# Editing a nanobody against a Streptomyces acetyltransferase

This site on a Streptomyces acetyltransferase poses a mixed chemical problem: nonpolar helix surfaces lie among aspartates and glutamates. A nanobody has to cover the greasy parts while accommodating the charges beside them. Every structure and binding effect described here is a prediction from computation, not a measurement.

Target sequence: MGVVIRTATGADRELVVGLLDEAFQDDPVSGWVFPGAEYRRATHHRLMAAFTDIVLDAGRIDLTEDGSACALWMPTPAGEHDEDDDGPALVREAVDPANERVELIGRLTAEIHPAERAHEYLWMIGVRPGRQGEGLGGALIGSVLDRCDDDGVPAYLEASSARSRRLYERLGFELLGSPLELPDGPPMFPMWREPRATAS

Starting nanobody: QVQLQESGGGLVQAGGSLRLSCAASGTTSSLVIGGWYRQAPGKERELVAGILGYNRTFYADSVKSRFTISRDNAKNTVYLQMNSLKPEDTAVYYCAALRVRYPMTLYWGQGTQVTVSS

Here is the predicted structure of the unmutated complex.
């Protein structure tokens, strides 16, 4: 009954971009960033491409063998670093210079991101429409969380819906502080998971 | 950790061309998402051109059709080909790379001077 999971490479780029673009079309946060279904269909893939390229370079993408679900992970060191200027703006320029919400969500999520302890950051997880409810998301997350437990590493994410919050709670994530309020948009829910003790 | 080093600046006559290079060194970061910025005296730094992954480039309106950004992955180097240069292109040009860390930030080179005489 096991789901076969592998690490994506540059050869998987277009598969991952397409999967994320399709999976997030109806996501409330994606809808806020890209208001209007026609605009979102035309443009949203550019943000997914940016995220995919960033994570292929600096993180890890786990992908089900059949290409129906993926999770984008970023190892995040402890400590704050110098307040910086135009990272989110560069992403906005790559996606749509007129779309200020692309830049704003990057700045808002960075502002609340915990800095005290090194952790694994689940940046995005997507399941192809028609395959949701089959436990694929849980399987993808669980494989990394098992490694986090072996290594004593916490995990962090911002949940975008009440449904996804329930999945993360079952996996041991707990709400971390207050929701992130997007102006005229849905809330996002920062959540933190302590590693579970293992025999040693 | 990541160091970005620009080269290729200099003095050029209006209508001329220059090619800037930005080489990344240090740990494991690549120039997957990067760009060129410029700053003229007394002005704010502005984006000139950017590159995203393998197939997306973008440009400021003021340089479209005249400047071309490209990348050589084997050398971990990004180039800016600048044609039909104008005196208003005179500035210090900076290479920047987007590193996805908390918070998302840019790493900057030290800059290279481009001076376009009329």
């Amino acid at each position: 009954m096991g789901v076969v999971i592998r690490t994506a490479t540059g050869a998987d780029r277009e598969l991952v971009v397409g999967l994320l673009d399709e999976a997030f079309q109806d996501d409330p946060v994606s809808g806020w960033v890209f208001p209007g279904a026609e605009y979102r269909r035309a443009t949203h893939h550019r943000l997914m491409a940016a995220f995919t390229d960033i994570v292929l370079d600096a993180g890890r993408i786990d992908l089900t063998e059949d290409g129906s679900a993926c999770a984008l992970w970023m190892p995040t060191p402890a400590g704050e670093h110098d307040e910086d200027d135009d990272g989110p703006a560069l992403v906005r320029e790559a996606v749509d210079p007129a779309n200020e919400r692309v830049e704003l969500i990057g700045r808002l999520t960075a502002e609340i991101h915990p800095a005290e302890r090194a952790h694994e950051y689940l940046w995005m997880i997507g399941v192809r429409p028609g395959r949701q409810g089959e436990g694929l998301g849980g399987a993808l997350i669980g494989s990394v969380l098992d490694r986090c437990d072996d290594d004593g590493v916490p995990a962090y994410l911002e949940a975008s819906s009440a449904r996804s919050r329930r999945l993360y709670e079952r996996l041991g994530f707990e709400l971390l502080g207050s929701p992130l309020e997007l102006p005229d948009g849905p809330p996002m829910f920062p959540m933190w998971r302590e590693p579970r003790a293992t025999a040693s | 950790q990541v160091q970005l080093q620009e080269s290729g600046g200099g003095l050029v006559q209006a209508g001329g061309s220059l090619r800037l290079s930005c080489a990344a060194s240090g740990t494991t970061s690549s120039l997957v998402i990067g760009g060129w910025y410029r700053q003229a005296p007394g002005k704010e730094r502005e984006l000139v051109a950017g590159i995203l992954g393998y197939n997306r480039t973008f440009y400021a309106d003021s340089v479209k059709s005249r400047f071309t950004i490209s990348r050589d992955n084997a050398k971990n180097t990004v180039y800016l080909q600048m044609n039909s240069l104008k005196p208003e292109d005179t500035a210090v040009y900076y290479c920047a790379a987007l590193r996805v860390r908390y918070p998302m930030t840019l790493y900057w080179g030290q800059g290279t001077q481009v001076t376009v005489s009329s």

Residues are numbered sequentially along each chain, not by an antibody scheme. Edits always refer to the binder.

## Round 1: L98→D

L98 in CDR3 rested against target I54 and G87. With aspartate there, the design ranked far lower than the start and had no reliable pose. A carboxylate probably suited neither this nonpolar spot nor its acidic surroundings.

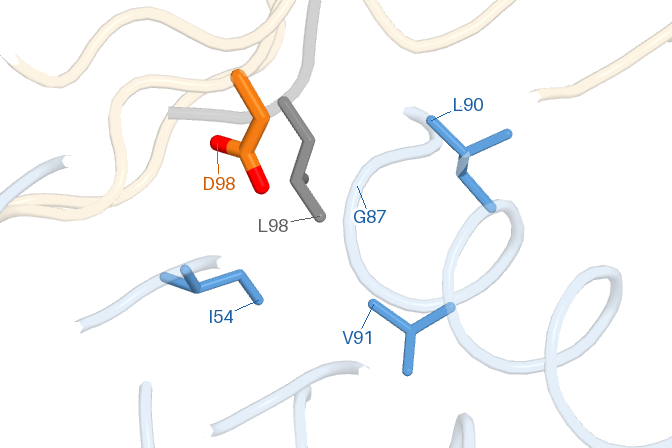
L98→D overlaid on the earlier pose near target I54, G87 and L90, with the old side chain gray, the new one orange and target residues blue. Each close-up shows one of several predicted models, with close polar atoms joined by dashes; some don't hold up in repeat predictions, and the text doesn't count them.

## Round 2: N55→R + R56→F + F58→M + M104→K

In CDR2, N55 grazed target R13 and E14, R56 sat near the like-charged target R46, and F58 covered target L90, E93 and A94. M104 in CDR3 touched target P88 and V91. The variant came out behind in the prediction, and its placement was uncertain. Lysine in a nonpolar spot may have contributed, but no edit was isolated.

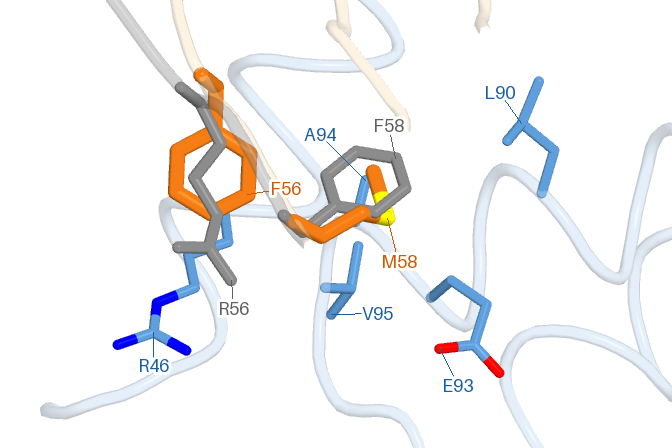
R56→F and F58→M overlaid on the earlier pose near target R46, L90, E93 and A94.

## Round 3: F58→V + M104→W

F58, over target L90, E93 and A94, shrank, while M104, against target P88 and V91, grew. Predicted affinity was lower, with no dependable pose. Valine may have covered too little, or tryptophan may have been too bulky.

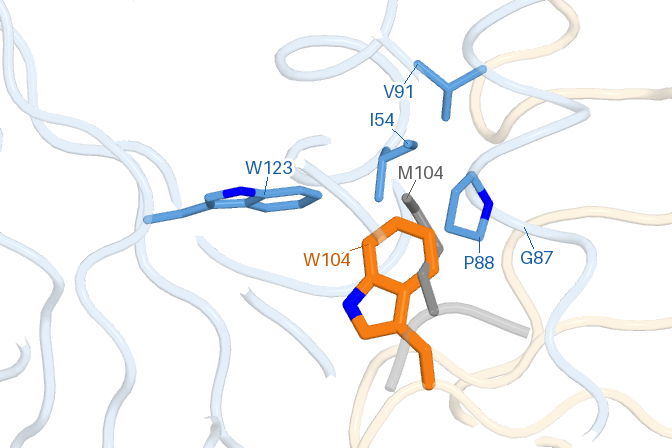
M104→W with target G87, P88, V91 and W123.

## Round 4: G34→N

G34 in CDR1 only brushed target L90. The edit left the ranking essentially unchanged and was not kept. Asparagine found no consistent partner; binder Y102 gained target Y121 while binder I33 lost target I54, shifts that may have offset each other.

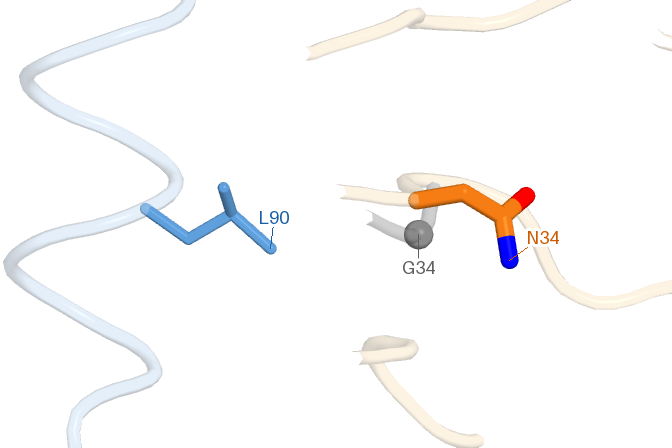
G34→N beside target L90.

## Round 5: S29→I + L98→I + Y102→K + P103→M

S29 skimmed target D57, L98 met target I54 and G87, and P103 touched target H81. Y102 lay against target T76, A110 and H113, hydrogen-bonding to the A110 backbone. The calculation strongly disfavored the combination. With no trustworthy pose, contacts could not explain why.

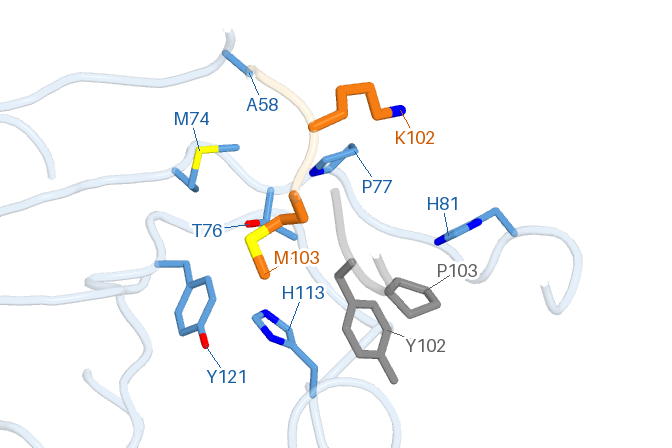
Y102→K and P103→M overlaid on the earlier pose near target T76, H81 and H113.

## Round 6: Y102→R + P103→K

Y102, bonded to the target A110 backbone, and P103, against target H81, both became basic. This variant was predicted to bind far more tightly and became the best design so far.

R102 hydrogen-bonded to the backbone of target A110 and H113 and touched A115, while K103 bonded to the target D82 backbone. Elsewhere, binder R71 gained a salt bridge with target D57. Positive charge plausibly suited the acidic loop, and arginine can reach several carbonyls at once, which lysine at 102 does less readily. The two edits share the credit.

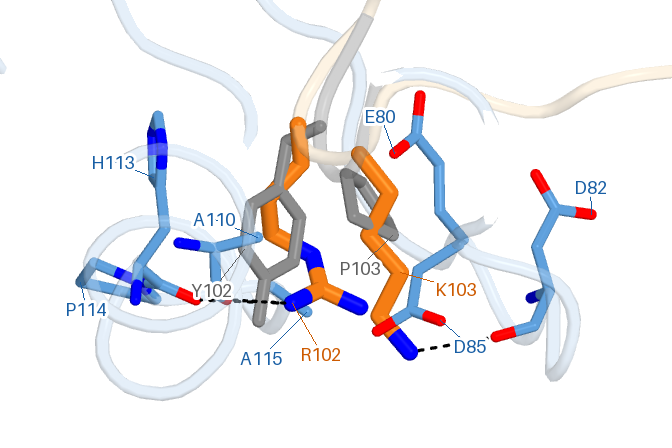
Y102→R and P103→K with target D82, A110, H113 and A115.

## Round 7: V32→S + F58→L

V32 in CDR1 contacted target I54, D57 and A58, and F58 spanned target L90, E93 and A94. The pair ranked far lower than the best design so far. S32 hydrogen-bonded to target D57, but L58 no longer reached target L90, and neither did binder I33. Thinner nonpolar cover probably outweighed the new bond, although binder L52 picked up that leucine.

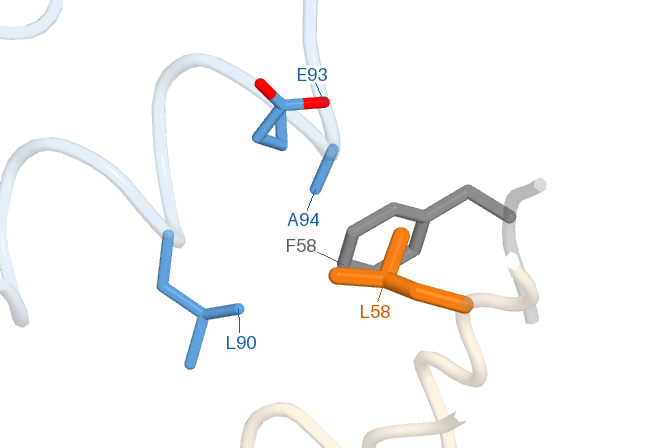
F58→L with target L90, E93 and A94.

## Round 8: V32→L + F58→L + L98→V + K103→P

V32 met target I54, D57 and A58, F58 covered target L90, E93 and A94, and L98 touched target G87. K103 bonded to the target D82 backbone. Predicted affinity was much lower, and no pose was convincing. Proline cannot donate a hydrogen bond, but that was only one possible cost among four edits.

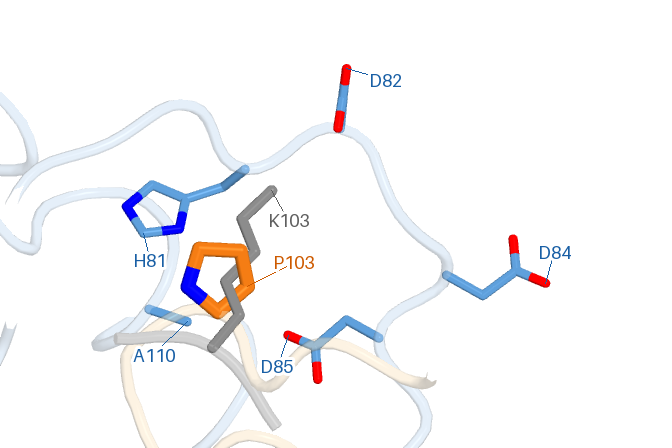
K103→P with target H81, D82, D84 and D85.

## Round 9: F58→Y + K103→D

F58, against target L90, E93 and A94, gained a hydroxyl, and K103, bonded to the target D82 backbone, reversed its charge. The variant came out far behind in the prediction, without a settled pose. Repulsion from the acidic loop was a likely cause, though the tyrosine could also have mattered.

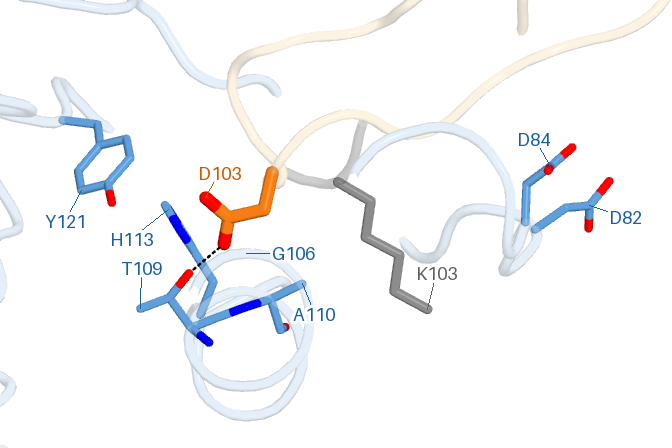
K103→D with target D82, D84, A110 and H113.

## Round 10: M104→L

M104 now nestled against target G87, P88, V91 and W123, with a backbone hydrogen bond to G87. The leucine variant was predicted to bind more weakly. It lost V91 and the hydrogen bond, suggesting that methionine's slender, flexible, nonpolar chain fitted this hollow better.

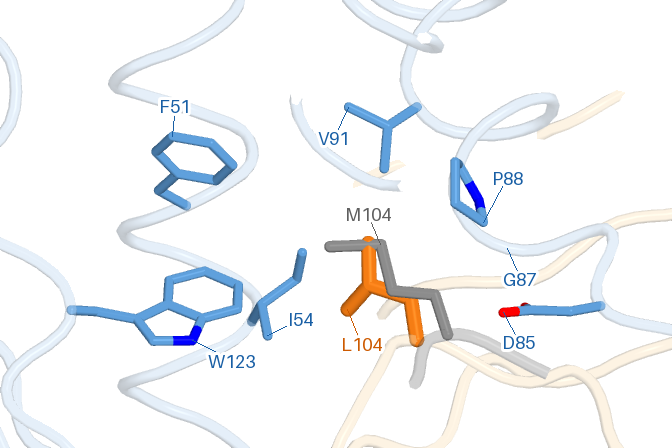
M104→L with target G87, P88, V91 and W123.

## Round 11: R56→T

R56 placed a positive charge near target R46. Threonine was favored by the calculation and was carried forward. T56 lay against target A50 and D53 and hydrogen-bonded to D53 and the A49 backbone, while binder Y54 gained a backbone bond to target D53. Relieving repulsion and adding a compact hydroxyl probably let CDR2 settle onto the helix.

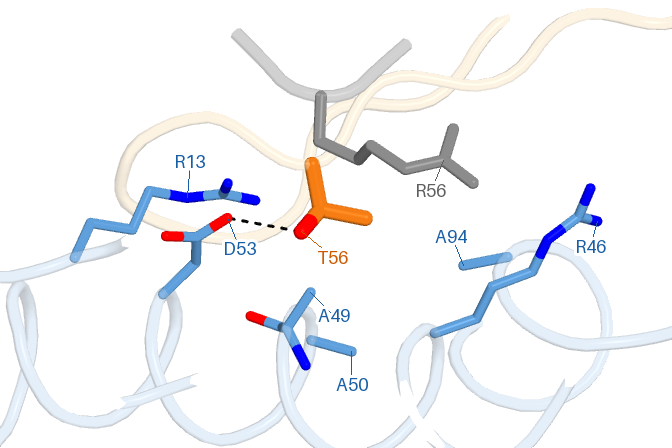
R56→T with target R46, A49, A50 and D53.

## Round 12: Y54→T + F58→I

Binder Y54 touched target G10, R13, D53 and L56, with a backbone bond to D53, and F58 covered target L90, E93 and A94. The variant ranked lower. I58 kept all three partners, but T54 held none consistently, and binder T56 lost its bond to target A49. This pointed to the missing tyrosine ring, without proving it.

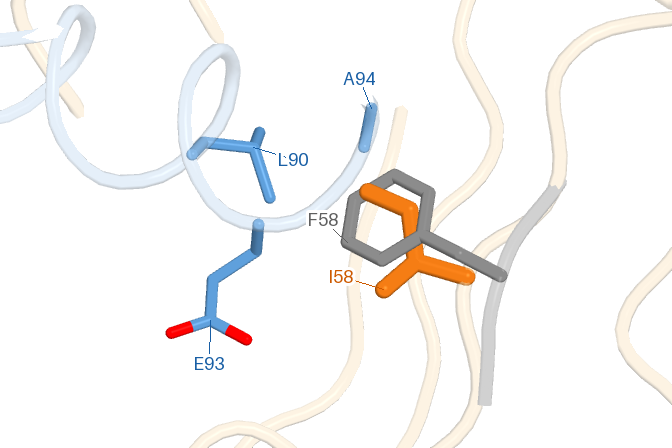
F58→I with target L90, E93 and A94.

## Round 13: V32→K + L98→Q + V100→L + T105→V

V32 now only grazed target I54, D57 and A58, and L98 touched target G87. V100 met target I54, M74 and W123, while T105 skimmed target E83 and D84. Predicted affinity was higher, and all four edits were kept.

K32 formed a salt bridge with target D57 as binder R71 lost its own. L100 lay against target A58 and M74, while Q98 and V105 made only glancing contacts. Binder R102 traded its bond to target A110 for the P77 and P114 backbones. The new charge pair and longer leucine were plausible contributors, but neither was tested alone.

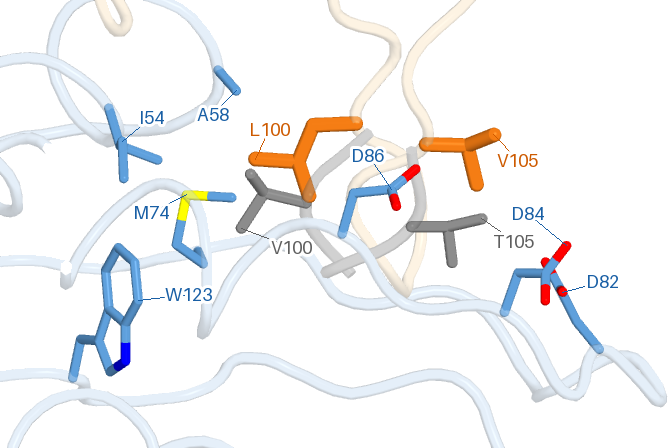
V100→L and T105→V with target A58, M74, D84 and D86.

## Round 14: L52→R + Y54→F + L100→A + L106→I

Binder L52 contacted target I54, L90 and V91, and binder Y54 lay on target G10, R13, D53 and L56, with backbone bonds to D53 and D57. L100 met target A58 and M74, and L106 met target D86 and L90. The set was strongly disfavored by the calculation and could not be placed reliably. Arginine in the greasy patch and a shortened side chain at 100 were reasonable suspects.

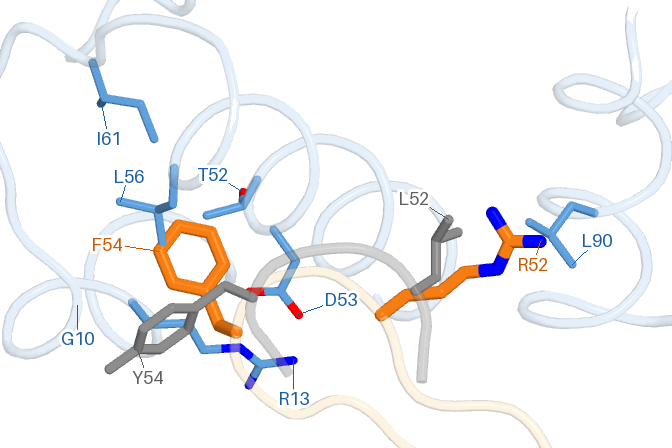
Y54→F and L52→R overlaid on the earlier pose near target G10, R13, D53 and L90.

## Round 15: G53→A + R101→G

G53 in CDR2 brushed target D53, I54 and D57, and R101 in CDR3 formed a salt bridge with target E80. The variant was predicted to bind much more weakly. A53 touched target D57, G101 had no lasting partner, and binder L52 slipped off target I54, L90 and V91. The added methyl may have displaced CDR2, compounding the lost salt bridge.

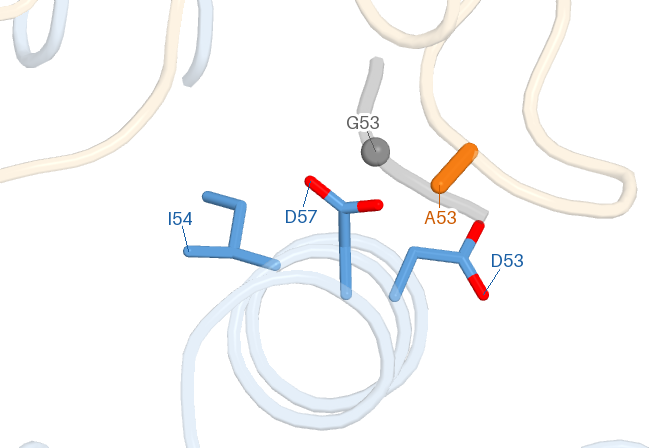
G53→A with target D53, I54 and D57.

## The final design

The round 13 design was best overall, ranking far higher than the start with a confidently predicted interface. It carried V32→K + R56→T + L98→Q + V100→L + Y102→R + P103→K + T105→V.

Final nanobody: QVQLQESGGGLVQAGGSLRLSCAASGTTSSLKIGGWYRQAPGKERELVAGILGYNTTFYADSVKSRFTISRDNAKNTVYLQMNSLKPEDTAVYYCAAQRLRRKMVLYWGQGTQVTVSS

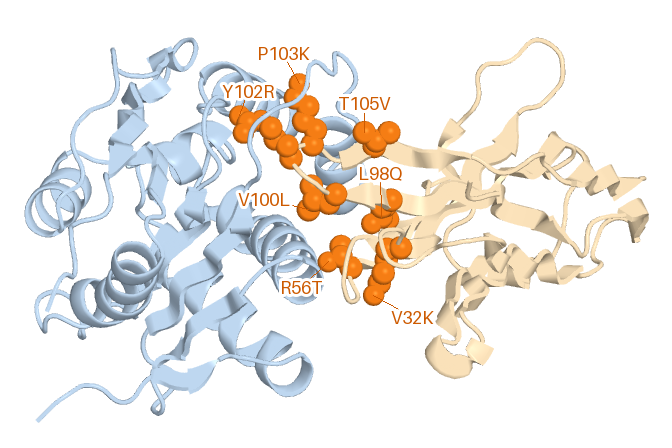
The final complex, with the target pale blue, the binder pale orange and side chains that differ from the start as orange spheres.

## What this target wants

The predictions favor positive charge along the acidic rim: binder K32 at target D57, R101 at target E80, and K103 by target D85, with R102 bonding to the target's loop backbones. At the target's D53 helix, they favor a small hydroxyl at binder 56, a tyrosine ring at 54 and probably glycine at 53.

For the nonpolar surfaces, they favor leucines at binder 52, 100 and 106, methionine at 104 and phenylalanine at 58. Every variant replacing F58 ranked lower, though each carried other edits too.

The calculations argue against aspartate at binder 98 and probably 103, against arginine facing target R46, and, less directly, against shrinking or charging the side chains that cover the nonpolar patch.